Researcher: The target is a YcaO domain-containing protein from Nitrobacteraceae, possibly a single domain of it: MHRAKKNVEELEAIGLQRLRMRPGCRGVSCLTLTLDDDGEWSLVPYGLGSSDGDLIRRAALAVSHQMHDEFDLIADT

The starting nanobody, numbered sequentially along its chain, is: EVQLVESGGGLVQAGGSLRLSCAASGSISSIELMGWYRQAPGKQRVVVASIWLDGLPNYSNSVKGRFTISRDNAKNTVYLQMNSLKPEDTAVYYCWLPTSDPRQYWGQGTQVTVSS

This is the structural model for those sequences.
């Protein structure tokens, strides 16, 4: 399986663009990438304003899950 | 500008417990999310736990069931209760505060050492 290799900033930018296209998520200002000790990364939204936080958090999980099928995280250099 | 002050690290034997605290101070308009990262020697800094303003926590799989994150919103303080500590939990633990400006704030780190 070949996935495109992306660094943190690239994944955050791609993820934010995709998240903002989802219903109710146009107001999200930032995503940050988190990496756990199993090597799993996730995109966490913040800067939600007065938007529905539960909807946005669930949408960000879905975007993260989708992106795991497309991209591998590489370390910044 | 924000300052993060960490406390509670130290040396403990395997199976033991430690409680970390991190207080945020300074020019803070809103804190939506706070958390803890850790970095073991030779490894990348990785997320341990985070907690939203409404109290919703998130944990890495390696600490789930052993660590508990909580916050006191009146004090802008986050706590990490670490139980059943293992040698692989040995790391520098960093308080973490993301913001909507491109800046993320980090504490200076507190060493946790778990001996067998």
């Amino acid at each position: 399986m070949h996935r495109a290799k992306k660094n943190v900033e690239e994944l955050e930018a791609i993820g934010l663009q995709r998240l903002r296209m989802r219903p109710g998520c146009r107001g999200v200002s930032c995503l940050t990438l988190t990496l756990d000790d199993d090597g799993e990364w996730s995109l966490v939204p913040y800067g939600l304003g007065s938007s529905d936080g539960d909807l946005i958090r669930r949408a960000a999980l879905a975007v993260s899950h989708q992106m795991h099928d497309e991209f591998d995280l590489i370390a910044d250099t | 500008e924000v300052q993060l002050v960490e406390s509670g690290g130290g040396l403990v034997q395997a199976g033991g417990s430690l409680r970390l605290s991190c207080a945020a101070s300074g020019s803070i308009s809103s804190i939506e999310l706070m958390g803890w990262y850790r970095q073991a020697p030779g490894k990348q800094r990785v997320v341990v736990a985070s907690i939203w303003l409404d109290g919703l926590p998130n944990y890495s799989n390696s600490v789930k069931g052993r660590f508990t994150i909580s916050r006191d919103n009146a004090k802008n303080t986050v706590y990490l209760q670490m139980n059943s500590l293992k040698p692989e939990d040995t790391a520098v633990y960093y308080c973490w505060l993301p913001t909507s400006d491109p800046r993320q704030y980090w504490g200076q780190g507190t060493q946790v050492t778990v001996s067998s």

Modeller: All the structures and binding outcomes here are computed, and none is measured.

Researcher: The first trial is P57T, in the binder's CDR2. What happens?

Modeller: Predicted affinity is essentially unchanged. Neither proline nor threonine makes a steady contact with the target here, so the interface has little to gain or lose directly. The starting design remains the incumbent.

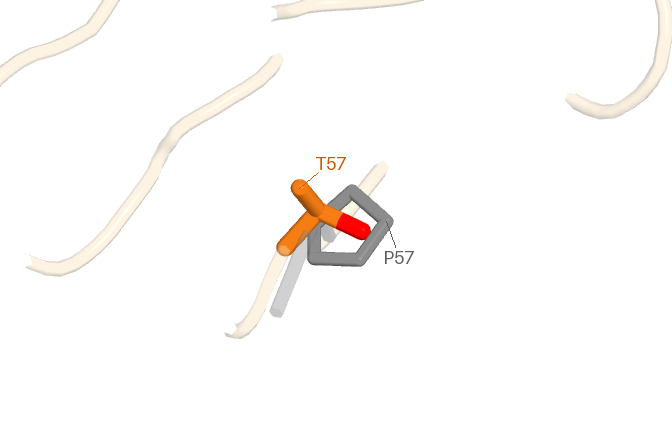
The binder's P57T, with the old side chain in gray and the new in orange; target residues, blue in these close-ups, are too distant to be drawn here. Each close-up shows one of several predicted models, with close polar atoms joined by dashes; a bond that most other predictions lack is treated as absent in the text.

Researcher: What about W52E+T99F, in CDR2 and CDR3?

Modeller: Predicted affinity falls sharply, and the variant cannot be placed on the target with confidence. In the incumbent, W52 lies against the target's V44, P45 and R57, while T99 makes a backbone hydrogen bond with the target's Y46. Glutamate is probably a poor replacement for a broad aromatic ring on that partly nonpolar patch, but the two substitutions cannot be judged separately. Both are discarded.

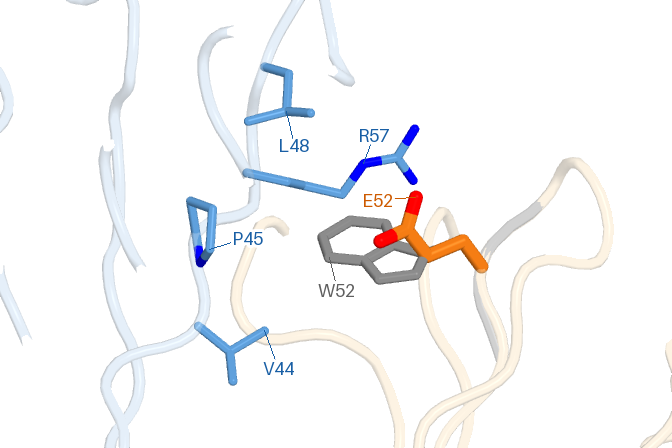
W52E, with the variant laid onto the earlier design's pose, beside the target's V44, P45, L48 and R57.

Researcher: And L56F, in CDR2?

Modeller: Predicted affinity rises. Leucine rests against R57 on the target's helix, and phenylalanine keeps that partner. An aromatic face can interact favorably with arginine's flat, positively charged end, which may explain the gain. The binder's L33 also comes into contact with the target's Y46. L56F joins the incumbent.

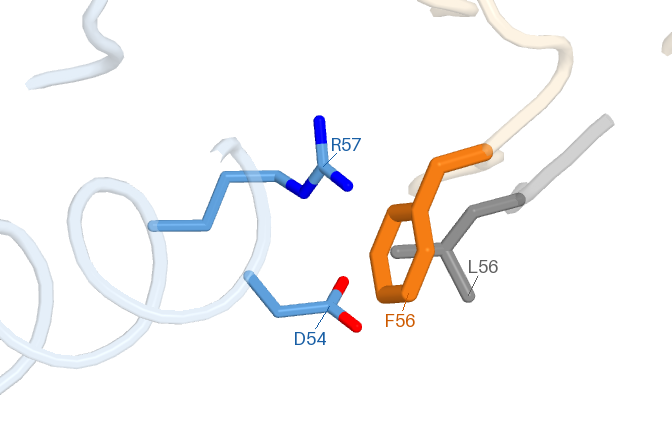
L56F beside the target's D54 and R57.

Researcher: How does P98A fare, in CDR3?

Modeller: It raises predicted affinity. Proline touches the target's T32 and Y46, whereas alanine keeps only Y46. Elsewhere, the binder's P102 gains contact with the target's S29 and C30, and the binder's E32 with L48. In exchange, the binder's L33 and T99 lose their contacts with Y46, and its W96 leaves T32. Removing proline's rigid ring may let CDR3 settle more comfortably against the target's strands. P98A is carried forward.

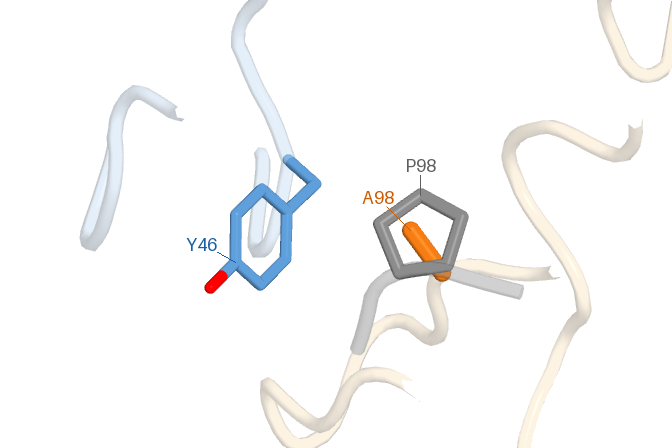
P98A beside the target's Y46, with the old binder laid onto the new pose.

Researcher: What does E32K do, in CDR1?

Modeller: It brings a large fall in predicted affinity. Glutamate lies against the target's loop residues G47 and L48 and hydrogen-bonds to their backbone. Lysine still touches L48, but bonds to the backbone of G49 and S51 instead. The binder's V46, W52 and P102 each lose some contact too. A carboxylate accepts hydrogen bonds while lysine donates them, so this loop seems to suit an acceptor. The incumbent keeps E32.

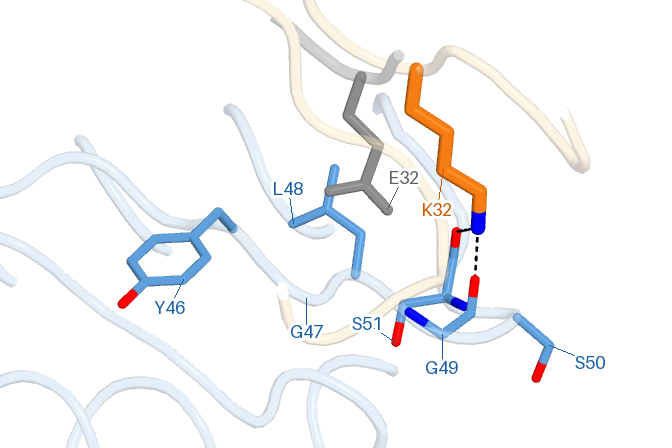
E32K beside the target's Y46, G47, L48, G49, S50 and S51.

Researcher: What about W52G, in CDR2?

Modeller: Predicted affinity falls. Tryptophan covers the target's V44, P45 and R57, and glycine, with no side chain, has no lasting contact. The binder's E32 also loses its hydrogen bonds to the G47 and L48 backbone, although it and L33 now touch the target's Y46. The ring probably both fills the patch and helps position CDR1. W52 stays.

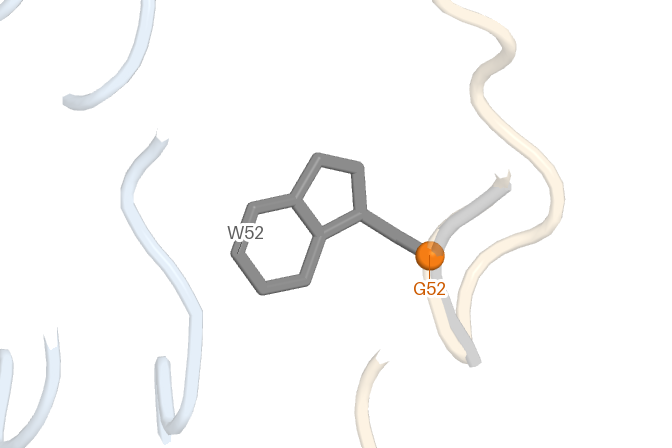
W52G, with the old binder laid onto the new pose and no target residue near enough to draw.

Researcher: And L53S, next door?

Modeller: Predicted affinity holds level. Neither leucine nor serine engages the target steadily, which may be why a small polar side chain serves as well as a larger greasy one. The incumbent is unchanged.

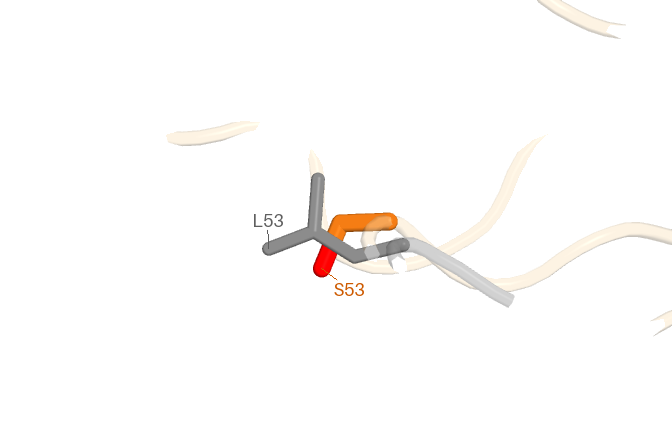
L53S, with no target residue near enough to draw.

Researcher: What comes of E32D+L53D, in CDR1 and CDR2?

Modeller: The pair lowers predicted affinity. The binder's D32 keeps the hydrogen bonds to the backbone of the target's G47 and L48, but the shorter side chain no longer lies snugly against them. The binder's W96 regains the target's T32, and D53 stays out of contact. Lost packing at position 32 is a plausible cause, but the added charge at 53 could also matter, even though serine is tolerated there. Neither substitution is kept.

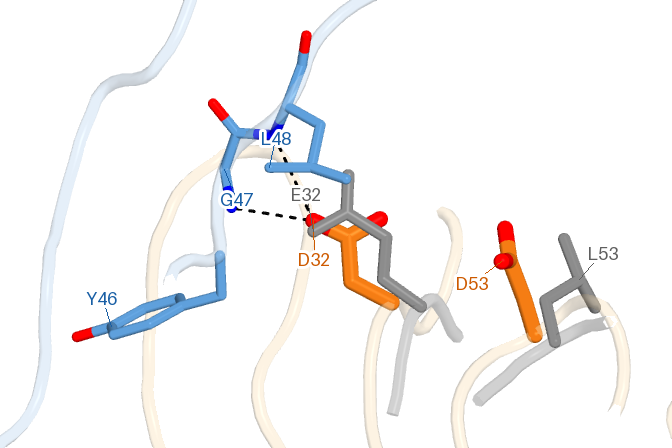
E32D+L53D, with the target's Y46, G47 and L48.

Researcher: How about D54E, in the binder's CDR2?

Modeller: There is no real change in predicted affinity. Aspartate and glutamate both form a salt bridge with the target's R57, so that pairing appears to tolerate either length. The incumbent retains aspartate.

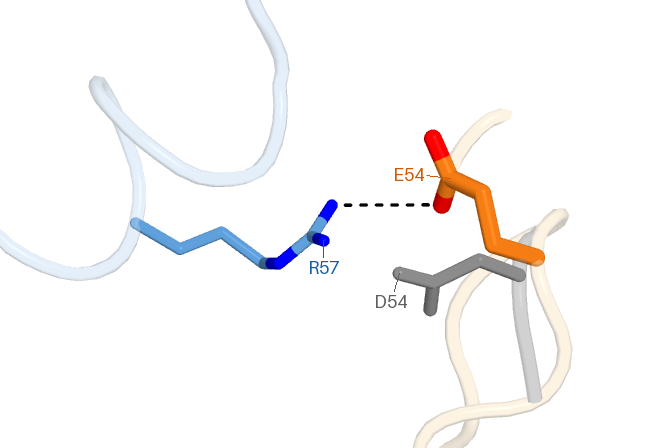
The binder's D54E beside the target's R57.

Researcher: What happens with L33I+P57T, in CDR1 and CDR2?

Modeller: Predicted affinity rises. Leucine only grazes the target's V44, while isoleucine brushes V44, P45 and Y46. T57 remains clear of the target. The binder's framework Y37 gains contact with the target's T34, its W52 trades V44 for L48, and its V47 loses D36. Since P57T alone is neutral in the starting design, L33I is the likelier contributor, perhaps because its branching subtly adjusts the fit, though it is never tried alone. Both substitutions enter the incumbent.

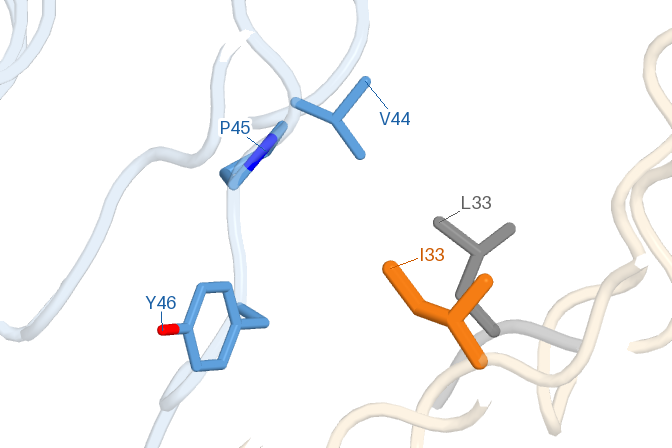
L33I beside the target's V44, P45 and Y46.

Researcher: And S100F, in CDR3?

Modeller: Predicted affinity falls a long way. Serine just skims the target's G47, and phenylalanine only skims G47 and G49, so the ring finds little to bury itself against. The binder's E32 loses its packing on G47, while it and I33 pick up the target's Y46. The like-charged D54 residues of binder and target also draw close. A rigid, bulky ring may disturb the fit here, though these shifts hardly explain so large a fall. The incumbent keeps S100.

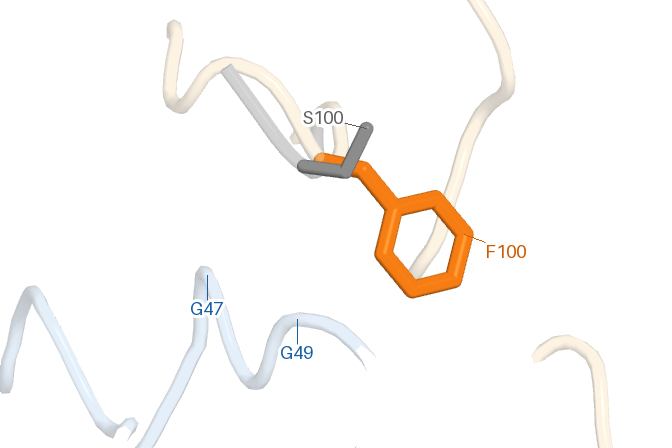
S100F beside the target's G47 and G49.

Researcher: What does Q104F do, also in CDR3?

Modeller: It makes predicted affinity fall. In the incumbent, glutamine hydrogen-bonds to the target's T32 and Y46 and lies against the tyrosine. Phenylalanine touches both but cannot make those bonds, and the binder's Y37 loses the target's T34. These hydroxyl-bearing residues seem to favor a polar partner, so Q104 stays.

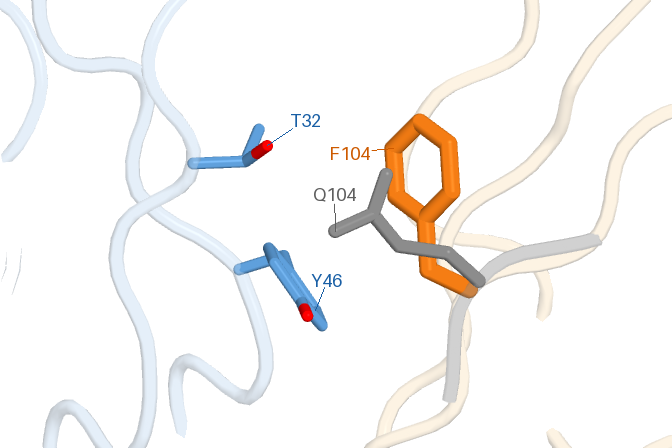
Q104F beside the target's T32 and Y46.

Researcher: How does F56Y fare, in CDR2?

Modeller: Predicted affinity stays about where it is. Both rings rest on the target's R57, and tyrosine's hydroxyl adds no new bond. That fits the idea that the aromatic face is what counts. The incumbent keeps F56.

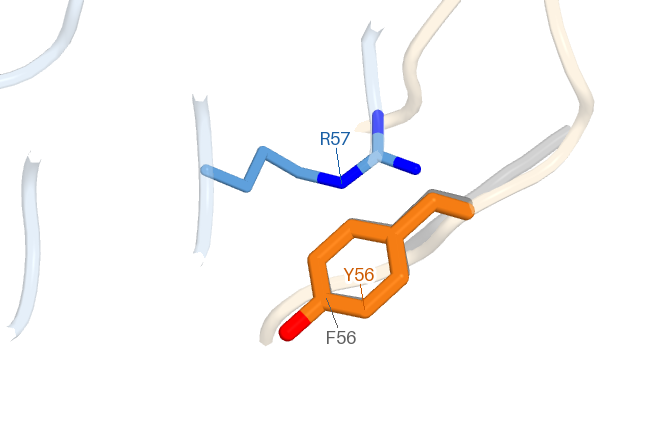
F56Y beside the target's R57.

Researcher: What about T99R, in CDR3?

Modeller: The fall in predicted affinity is steep. Threonine lightly touches the target's Y46 and G47, whereas arginine grazes only Y46 and finds no salt bridge. The binder's E32, Y37 and Q44 lose contact with the target's L48, T34 and L35, respectively. Its I33 gains packing on Y46, and its W52 gains V44 and a hydrogen bond to the P45 backbone. The larger side chain may unsettle how the whole binder sits. T99 is retained.

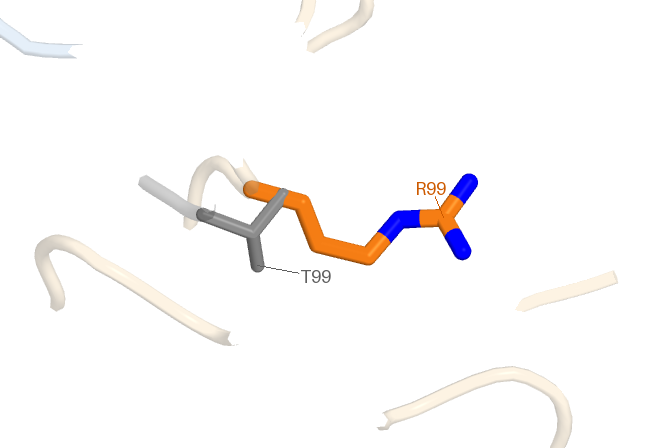
T99R, with no target residue near enough to draw.

Researcher: And S100Q, in CDR3?

Modeller: Predicted affinity barely moves. Glutamine skims the target's G47, as serine does, and also G49, with no shifts elsewhere. Phenylalanine reaches the same residues, so its cost probably reflects rigid, nonpolar bulk more than length. The incumbent stands.

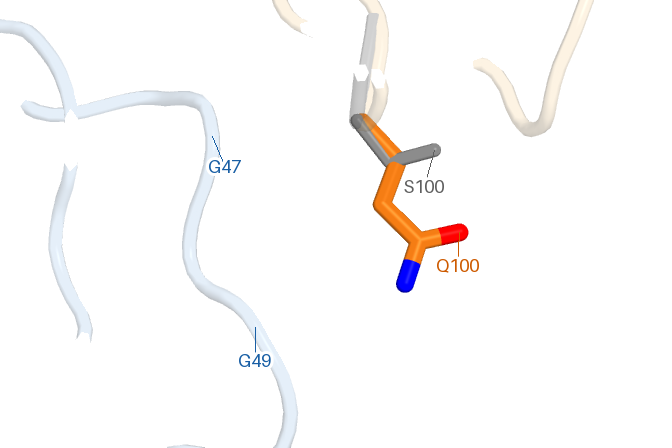
S100Q beside the target's G47 and G49.

Researcher: What comes of D54Q+T99F, in the binder's CDR2 and CDR3?

Modeller: Predicted affinity falls heavily. Neutral Q54 gives up the salt bridge with the target's R57 and merely brushes its G53. The binder's F99 and S100 make backbone hydrogen bonds with the target's G47 and L48, while its E32 loses its own bonds to them and its packing on G47. The binder's V47 and S62 gain contact with the target's D36 and D37. Either the lost charge or the displaced E32 could be responsible, and this trial cannot separate the substitutions. Neither is kept.

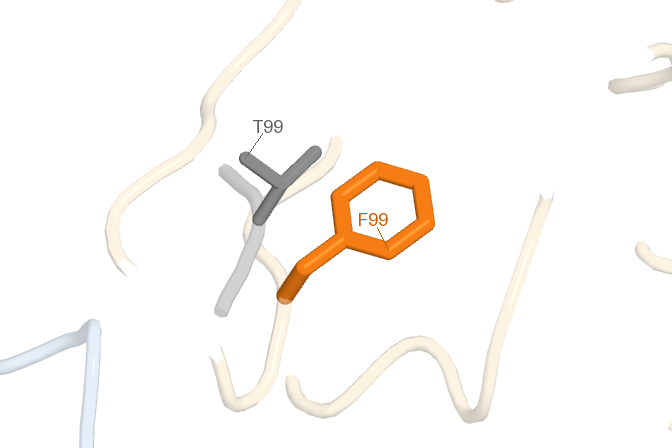
T99F, with no target residue near enough to draw.

Researcher: Which design is best overall?

Modeller: The incumbent carrying L33I+L56F+P57T+P98A, whose predicted affinity is far above the start's and whose interface is modelled with confidence: EVQLVESGGGLVQAGGSLRLSCAASGSISSIEIMGWYRQAPGKQRVVVASIWLDGFTNYSNSVKGRFTISRDNAKNTVYLQMNSLKPEDTAVYYCWLATSDPRQYWGQGTQVTVSS

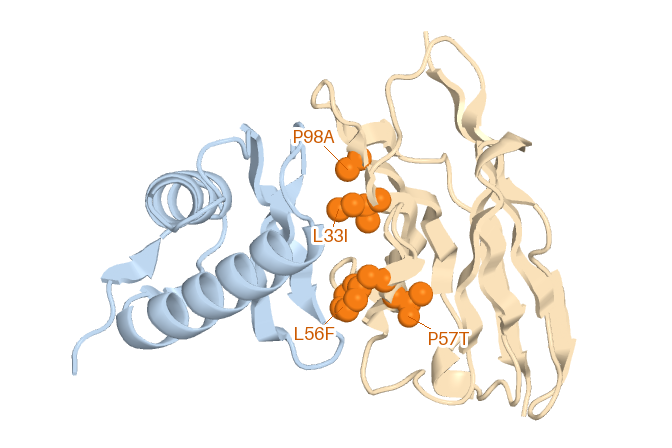
The whole final complex, with the target in pale blue, the binder in pale orange and the side chains that differ from the start as orange spheres.

Researcher: So what does this target want from a binder?

Modeller: The predictions favor a glutamate at binder position 32, accepting hydrogen bonds from the target's G47 and L48 backbone, and a tryptophan at 52, covering the target's P45, L48 and R57. That arginine also suits an aromatic ring at binder position 56 and either acidic residue at 54.

In CDR3 they favor alanine over proline at 98 and a hydrogen-bonding glutamine at 104, against the target's T32 and Y46, with the binder's P102 resting on S29, C30 and Y46. Isoleucine at binder position 33 probably helps too.

The binder's framework carries the rest, though no trial alters it. Its Y37, Q44, V46 and V47 lie along the target's T34 to D37, with V47 bonding backbone to backbone with L35, while its R38 and S62 make polar contacts with D37.

In the binder, the predictions argue against a positive charge at 32, stripping the ring from 52, and phenylalanine at 100 or 104. Large residues at 99 also look risky, although only arginine is tried there alone. Serine at 53, threonine at 57 and glutamine at 100 are tolerated, with little predicted effect on their own.